# Mutating a nanobody against a methyltransferase type 11 domain protein

The target was a methyltransferase type 11 domain-containing protein from Mesangiospermae.

Target sequence: MSAPAMAKLLLVSVLETLGWRPSCLVAEHYEKVVGTDVSEDQLKLARPHPRIRYLYTPESITDDELVALIGGENSADLVTVAQAVHWFDLPKFYSNVTRLLRKPGGVIAVWGYNQIEVSPIFDPIMDRFHGTIVSHWHPKIQYVFDGYKTLPFPFESVGLGSEGKPILLDIPKKLSFEGFLKLLRSWSAVTTAKDQGVDLLSDGVVKEFERAWGGPGLVRSVVYKVFMIAGKVKL

Starting nanobody, numbered sequentially along the chain: QVQLQESGGGLVQAGGSLRLSCAASGSDFSRLRIGWYRQAPGKQREFVAISNSYSTSYAGSVKGRFTISRDNAKNTVYLQMNSLEPEDTAVYYCNVESTSGDYWGQGTQVTVSA

Computed backbone of the complex, before any changes:
């Protein structure tokens, strides 16, 4: 028995959100994984895996095309969205998820983070950086800032959070300083500011982070303060 | 290991203001995810406001009227409530989120008369 019989399809909507490869981690537990993104560039960065099929899902795709492309009605055992669901057209997305999820028993799980813990010396510097960039975020980031407490989530609880009541998870990860910088560069506030000619990660800012990190070659154990809601289709 | 004590509730006329306080002890206060919930009679407890170390967030029904703030020197979180409406009548609870379970204060009553 090399694969779980009950888990057939996982949808991962945003790849490499936390500097992780979540599709590769979950592939050990699912017979088949479909990873989707609206960005072909993000899909090109995805790590190949024999159980993972990566699909480009342009914004122009129709709902019927999207559902068919992923695997059809009632095809998904788990849909997961990492650090991305707050950007979506939520009624439309949830309608598509409802179509895709196996009934009964298919689960959607959405999660994100708004804080990491590195060290007592580093963390205040990170907090100040967060404060300086708050104005560069899109208003939809407010869902992330409140830890998904105001996120619409019209699914029945499965004991892992519910609408208005996310659960909190501490997720440890080994992170290089280069990995930390890549994480910050992936934030939409940083890319938006750069498109407007403002480099939020100036040399001075990076050097302040580097000193507090303990040097550019140090790998640290950091903790992501993750919030999550999971649910199933209401019958 | 967090202990929470609310104060500042009371009776106020519509349009008035109140300031709630929540004193916290037992951990690194500055990084706590600490906030306010409320529960009106016959209703479920609902989110009001939360502060993390760099930002604040509000329920839509209180945005622009309520302000959450923190005083790290006093290990205290405040909820400044302005332009109060009868619909704001509830028991207000301080909350700290934890992976081992949430910590709750015992609540403070806010009553807004017409």
């Amino acid at each position: 028995m090399s694969a779980p019989a009950m888990a057939k399809l996982l949808l991962v909507s945003v790849l490499e959100t936390l500097g992780w490869r979540p599709s590769c981690l979950v592939a050990e537990h699912y017979e088949k994984v479909v990873g989707t993104d609206v960005s072909e560039d993000q899909l090109k960065l995805a790590r190949p895996h024999p159980r993972i099929r990566y699909l480009y899902t342009p914004e122009s795709i129709t709902d019927d095309e999207l559902v068919a492309l992923i695997g059809g009605e009632n095809s998904a055992d788990l849909v997961t969205v990492a650090q991305a669901v707050h950007w979506f057209d939520l009624p439309k997305f949830y309608s598509n998820v409802t179509r895709l999820l196996r009934k009964p028993g298919g689960v959607i799980a959405v999660w994100g983070y708004n804080q990491i813990e590195v060290s007592p010396i580093f963390d205040p510097i990170m907090d100040r950086f967060h404060g300086t960039i708050v104005s560069h975020w899109h208003p939809k980031i407010q869902y992330v800032f409140d830890g998904y407490k105001t996120l619409p989530f019209p699914f029945e609880s499965v004991g892992l959070g519910s609408e208005g009541k996310p659960i909190l998870l501490d997720i440890p990860k080994k992170l290089s300083f280069e990995g930390f910088l890549k994480l910050l560069r992936s934030w939409s506030a940083v890319t938006t500011a750069k498109d407007q000619g403002v480099d939020l990660l100036s040399d001075g800012v990076v050097k302040e982070f580097e000193r507090a990190w303990g040097g550019p070659g140090l790998v640290r154990s950091v903790v992501y303060k993750v919030f999550m809601i999971a649910g199933k289709v209401k019958l | 290991q967090v202990q929470l004590q609310e104060s500042g509730g009371g009776l106020v006329q519509a349009g008035g203001s109140l300031r709630l306080s929540c004193a916290a002890s037992g951990s690194d206060f500055s990084r706590l995810r600490i906030g306010w919930y409320r529960q009106a009679p016959g209703k479920q407890r609902e989110f009001v406001a939360i502060s993390n170390s760099y930002s604040t967030s509000y329920a839509g029904s209180v945005k622009g009227r309520f302000t959450i703030s923190r005083d790290n020197a006093k290990n205290t979180v405040y909820l400044q409530m302005n332009s109060l409406e009868p619909e704001d009548t509830a028991v207000y609870y301080c909350n700290v989120e934890s992976t081992s379970g949430d910590y709750w204060g015992q609540g403070t009553q806010v009553t807004v008369s017409a």

All structures and binding changes here were computed, not measured.

## Arg33 and the CDR2 region

The first trial, Arg33Asn + Ser53Gln + Ser57Gln, left the binder predicted to bind far less readily than the starting design. The variant could not be placed reliably on the target. Originally, the binder's Ser53 had hydrogen-bonded to target Gln115 and Asp127, and its Ser57 to target Gln142 and the Asp146 backbone, while its Arg33 only grazed the surface. The longer glutamines may not have fitted where the serines sat, but no single mutation could be blamed.

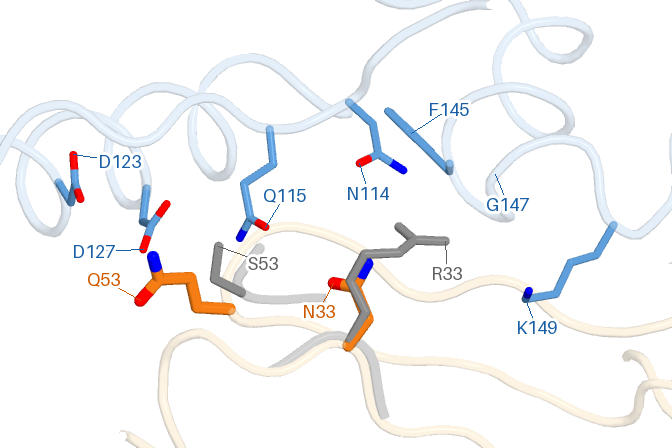
Arg33Asn + Ser53Gln overlaid on the earlier pose near target Gln115, Asp127 and Phe145, with old side chains gray, new ones orange and target residues blue. In every panel, a dashed line is a polar contact in that particular model; the text counts only contacts that most of the models share.

The Arg33Gly + Ser57Asn + Ala59Leu variant showed greatly reduced predicted binding. Again there was no trustworthy pose to inspect. Both trials had replaced the binder's Arg33 and Ser57, which cast suspicion on those positions, although a bulky leucine beside target Thr150 could also have contributed. The starting design remained the running best.

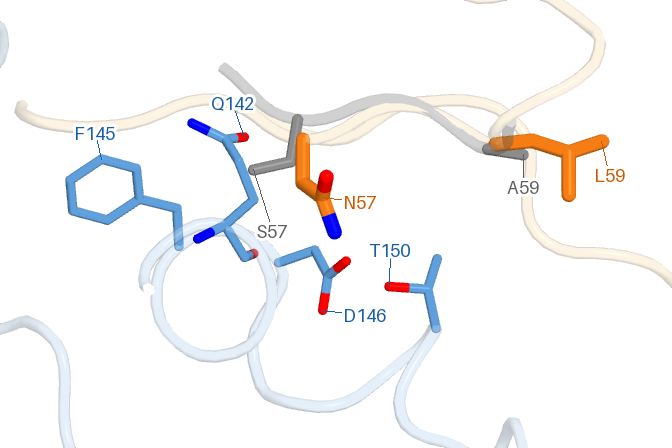
Ser57Asn + Ala59Leu overlaid on the earlier pose, with target Gln142, Phe145, Asp146 and Thr150.

With Ala59Ser, the binder was expected to associate about as readily as the running best. Serine, like alanine, merely brushed target Thr150, so the added hydroxyl apparently found nothing useful to do. The mutation was not kept.

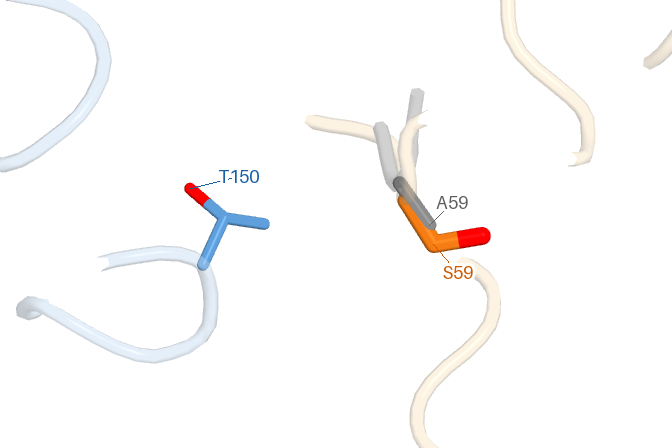
Ala59Ser beside target Thr150.

Relative to the running best, Thr56Ser made the nanobody a better predicted binder, and it was carried forward. The mutation removed a methyl group from CDR2 while keeping the hydroxyl. Either residue made only glancing contact with target Gln142, so the contacts did not explain the gain.

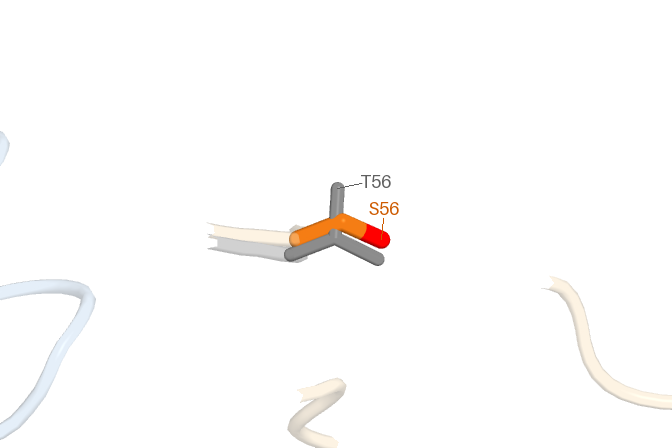
Thr56Ser, with no target residue near enough to be drawn.

## Around target Phe145 and Asp146

The Ser53Asn + Ser55Ala + Ser98Lys variant was predicted to bind better, and became the running best. The binder's Asn53 kept the hydrogen bonds to target Gln115 and Asp127 and added packing against Gln115. Its Ala55 lay against target Phe145 as serine had, a reasonable setting for a small nonpolar group, while Lys98 in CDR3 scarcely reached target Leu168.

Nearby, the binder's Arg31 and Arg33 gained hydrogen bonds to target Gln115 and the Lys225 backbone, respectively. Its Tyr37 traded a hydrogen bond for packing against target Lys149, and its Glu97 lost some packing. The credit could not be divided among the three mutations.

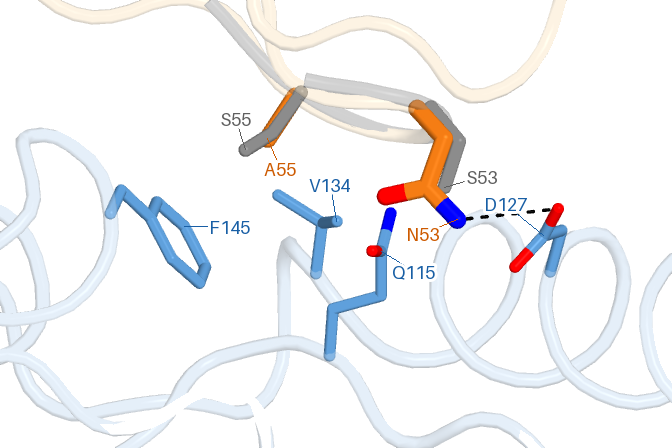
Ser53Asn + Ser55Ala, with target Gln115, Asp127, Val134 and Phe145.

Given Ile50Met, the binder was computed to bind less readily, so isoleucine stayed. Both side chains rested against target Asp146, and the binder's Ser57 even gained a hydrogen bond to that residue's backbone. The contacts did not account for the loss, though a flexible methionine may cost more to order than a branched isoleucine.

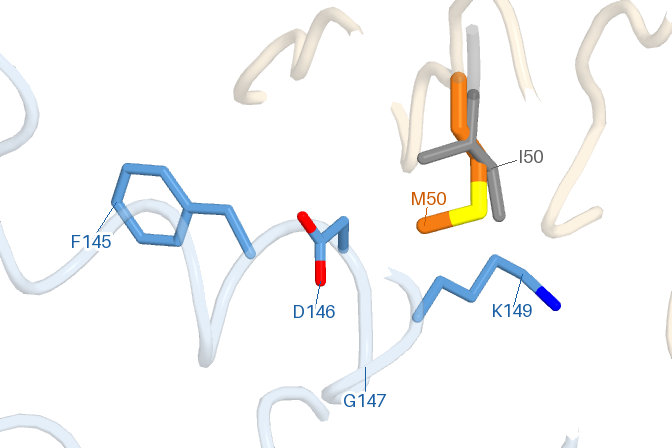
Ile50Met near target Phe145, Asp146, Gly147 and Lys149.

The Tyr54Leu variant showed improved predicted binding and took over as the running best. This CDR2 tyrosine had packed against target Asn114, His130 and Phe145 and hydrogen-bonded to the Asn114 backbone. Leucine kept the packing without the bond, suggesting that nonpolar contact mattered more here than the hydroxyl or ring. Elsewhere, the binder's Arg33 switched its hydrogen bonding from target Asn114 and Lys225 to the Asp146 backbone, and its Tyr37 regained the bond to target Lys149.

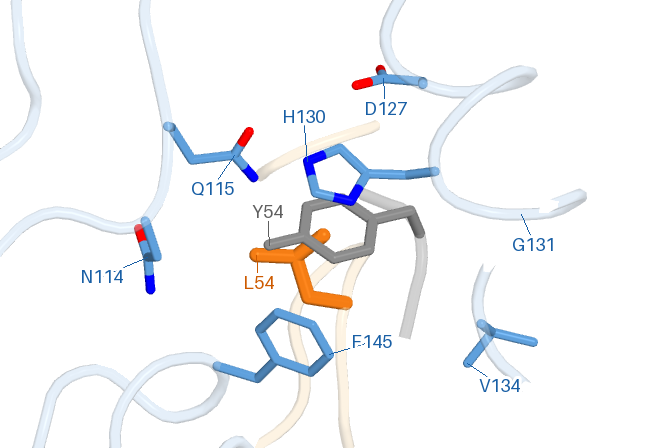
Tyr54Leu among target residues including Asn114, His130, Val134 and Phe145.

Leu54Thr + Ser57Arg + Thr99Val gave a variant expected to associate far less readily than the running best, and it was dropped. With no dependable pose, only the old contacts offered clues. Threonine would give the patch around target Phe145 less nonpolar surface, and arginine might crowd the site where the binder's Ser57 bonded to target Gln142 and Asp146. In CDR3, valine could not reproduce Thr99's hydroxyl for bonding to target Asp170. Any of these could have mattered.

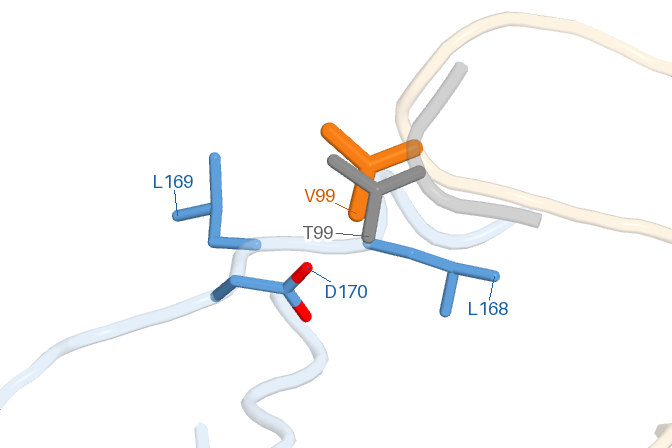
Thr99Val overlaid on the earlier pose, beside target Leu168, Leu169 and Asp170.

## CDR1 and the target's Gln115 and Asp127

Relative to the running best, Asp28Pro made an equivalent predicted binder and was not retained. Neither residue at this CDR1 position held a persistent contact with the target, which probably explained why losing a charge and stiffening the backbone mattered so little.

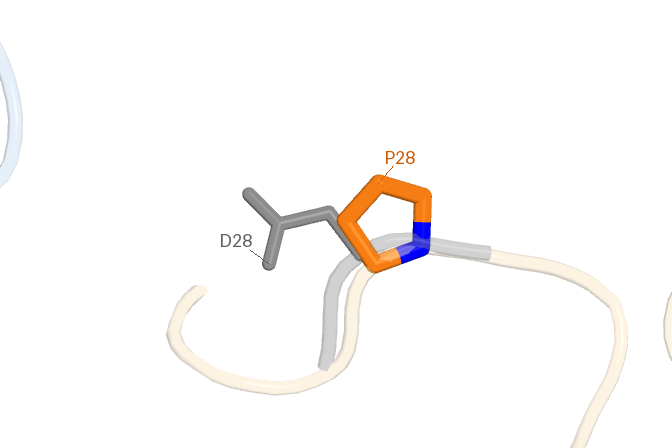
Asp28Pro, with no target residue within drawing distance.

The Arg33Lys variant was predicted to bind far worse, so arginine stayed. The binder's Arg33 had hydrogen-bonded to the backbone of target Asp146, whereas lysine leaned against target Phe145. The pose shifted, and the binder's Arg31 lost its hold on target Gln115 and the Ile116 backbone.

Positive charge alone was evidently insufficient, and arginine's broad, hydrogen-bonding guanidinium group may have helped to orient CDR1. That would also fit the earlier losses with asparagine and glycine here, though only this trial isolated the position.

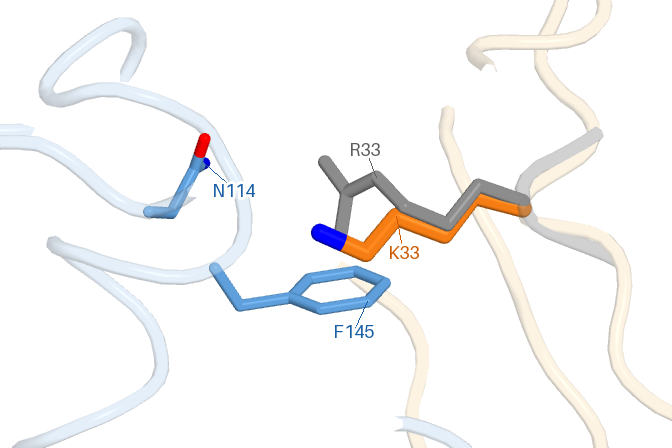
Arg33Lys near target Asn114 and Phe145, with the old binder overlaid on the new pose.

With Asn53Gly + Leu54Tyr + Thr99Arg, the binder was modelled to bind far less readily, and the running best stood. Its Gly53 gave up the hydrogen bonds to target Gln115 and Asp127. In a shifted pose, its Tyr54 lay against target His130, Gly131 and Val134, and its Arg99 formed a salt bridge with target Glu117. The binder's Arg31 again lost target Gln115 and Ile116, while its Arg33 came close to the like-charged target Lys149. Tyrosine had been accommodated at position 54 before, so the other mutations, or the combination, seemed likelier causes of so large a loss.

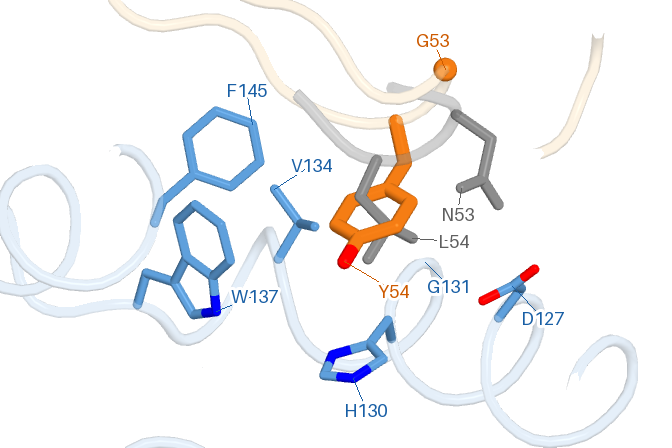
Asn53Gly + Leu54Tyr near target Asp127, His130, Val134 and Phe145, with the old binder overlaid on the new pose.

The Asn53Pro variant showed reduced predicted binding and was set aside. Proline, which cannot donate a hydrogen bond, lost asparagine's bonds to target Gln115 and Asp127, and the binder's Arg31 also lost its bond to Gln115. Position 53 thus seemed to need a short polar side chain, although proline's constraint on the backbone may have contributed too.

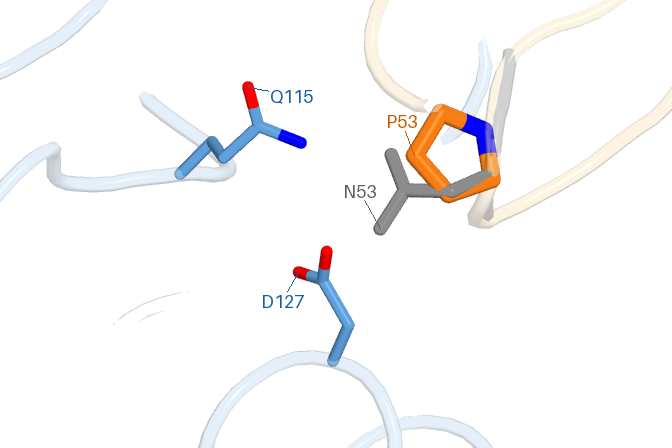
Asn53Pro beside target Gln115 and Asp127.

## CDR3 and the rim near target Thr150

The Thr99Ser variant was expected to associate about as readily as the running best and was not adopted. Serine preserved the hydrogen bond to target Asp170 and the contact with Leu168, while other packing moved from Asp170 to Leu169. Threonine's methyl group appeared dispensable on this target strand.

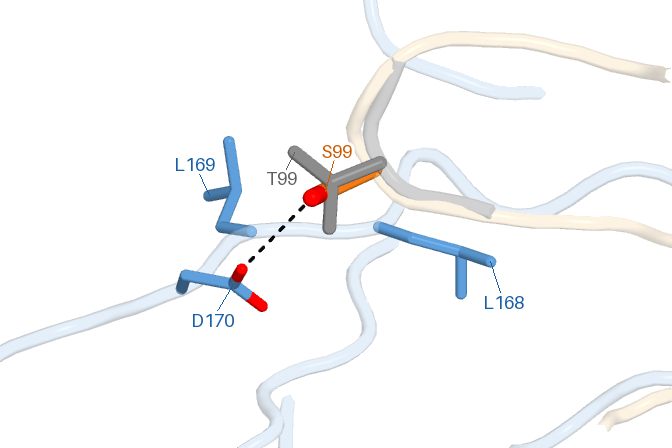
Thr99Ser alongside target Leu168, Leu169 and Asp170.

Relative to the running best, Tyr58Ser yielded an equivalent predicted binder, so tyrosine remained. Both side chains only skimmed target Thr150, suggesting that this CDR2 ring contributed little to the interface.

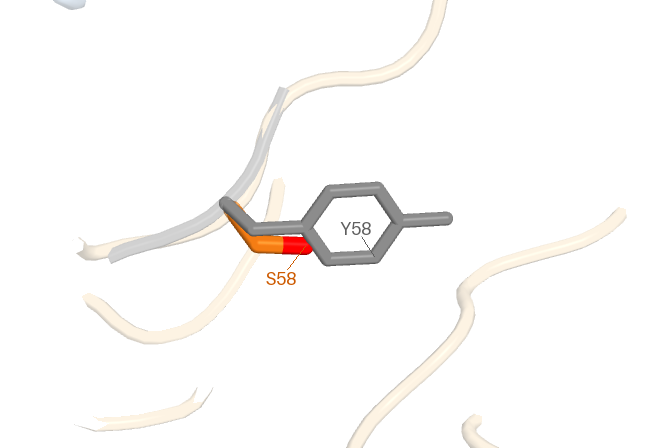
Tyr58Ser, with no target residue close enough to appear.

## The whole interface

The overall best design carried Ser53Asn + Tyr54Leu + Ser55Ala + Thr56Ser + Ser98Lys. It was predicted to bind far better than the starting nanobody, with a confidently modelled interface.

Final sequence: QVQLQESGGGLVQAGGSLRLSCAASGSDFSRLRIGWYRQAPGKQREFVAISNNLASSYAGSVKGRFTISRDNAKNTVYLQMNSLEPEDTAVYYCNVEKTSGDYWGQGTQVTVSA

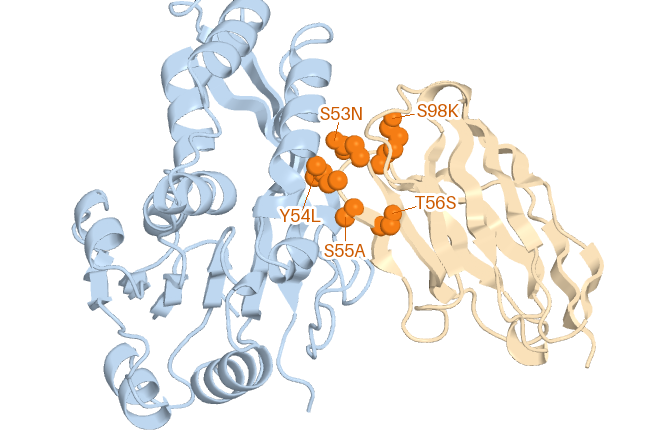
The final complex, with the target pale blue, the binder pale orange and side chains that differ from the start as orange spheres.

The predictions favored a binder with arginine at both 31 and 33. Arg31, never mutated, formed salt bridges with target Asp123 and Asp127, while Arg33 bonded to the target's Asp146 backbone. In CDR2, they favored isoleucine at 50, a short polar residue at 53 facing target Gln115 and Asp127, leucine at 54 and a small residue at 55 against target Phe145, and serine at 56. Serine also seemed suited to 57, bonding to target Gln142 and Asp146, though it was only ever replaced alongside other mutations.

In CDR3, threonine or serine at 99 supplied a hydroxyl for target Asp170. The binder's Tyr37, Phe47, Glu97 and Asp102, all untested, completed the interface around target Lys149 and Lys165, while its positions 28, 58 and 59 tolerated the single mutations tried. The predictions argued against lysine at 33, methionine at 50 and proline at 53, and, less certainly, against glycine or glutamine at 53 and larger side chains at 57.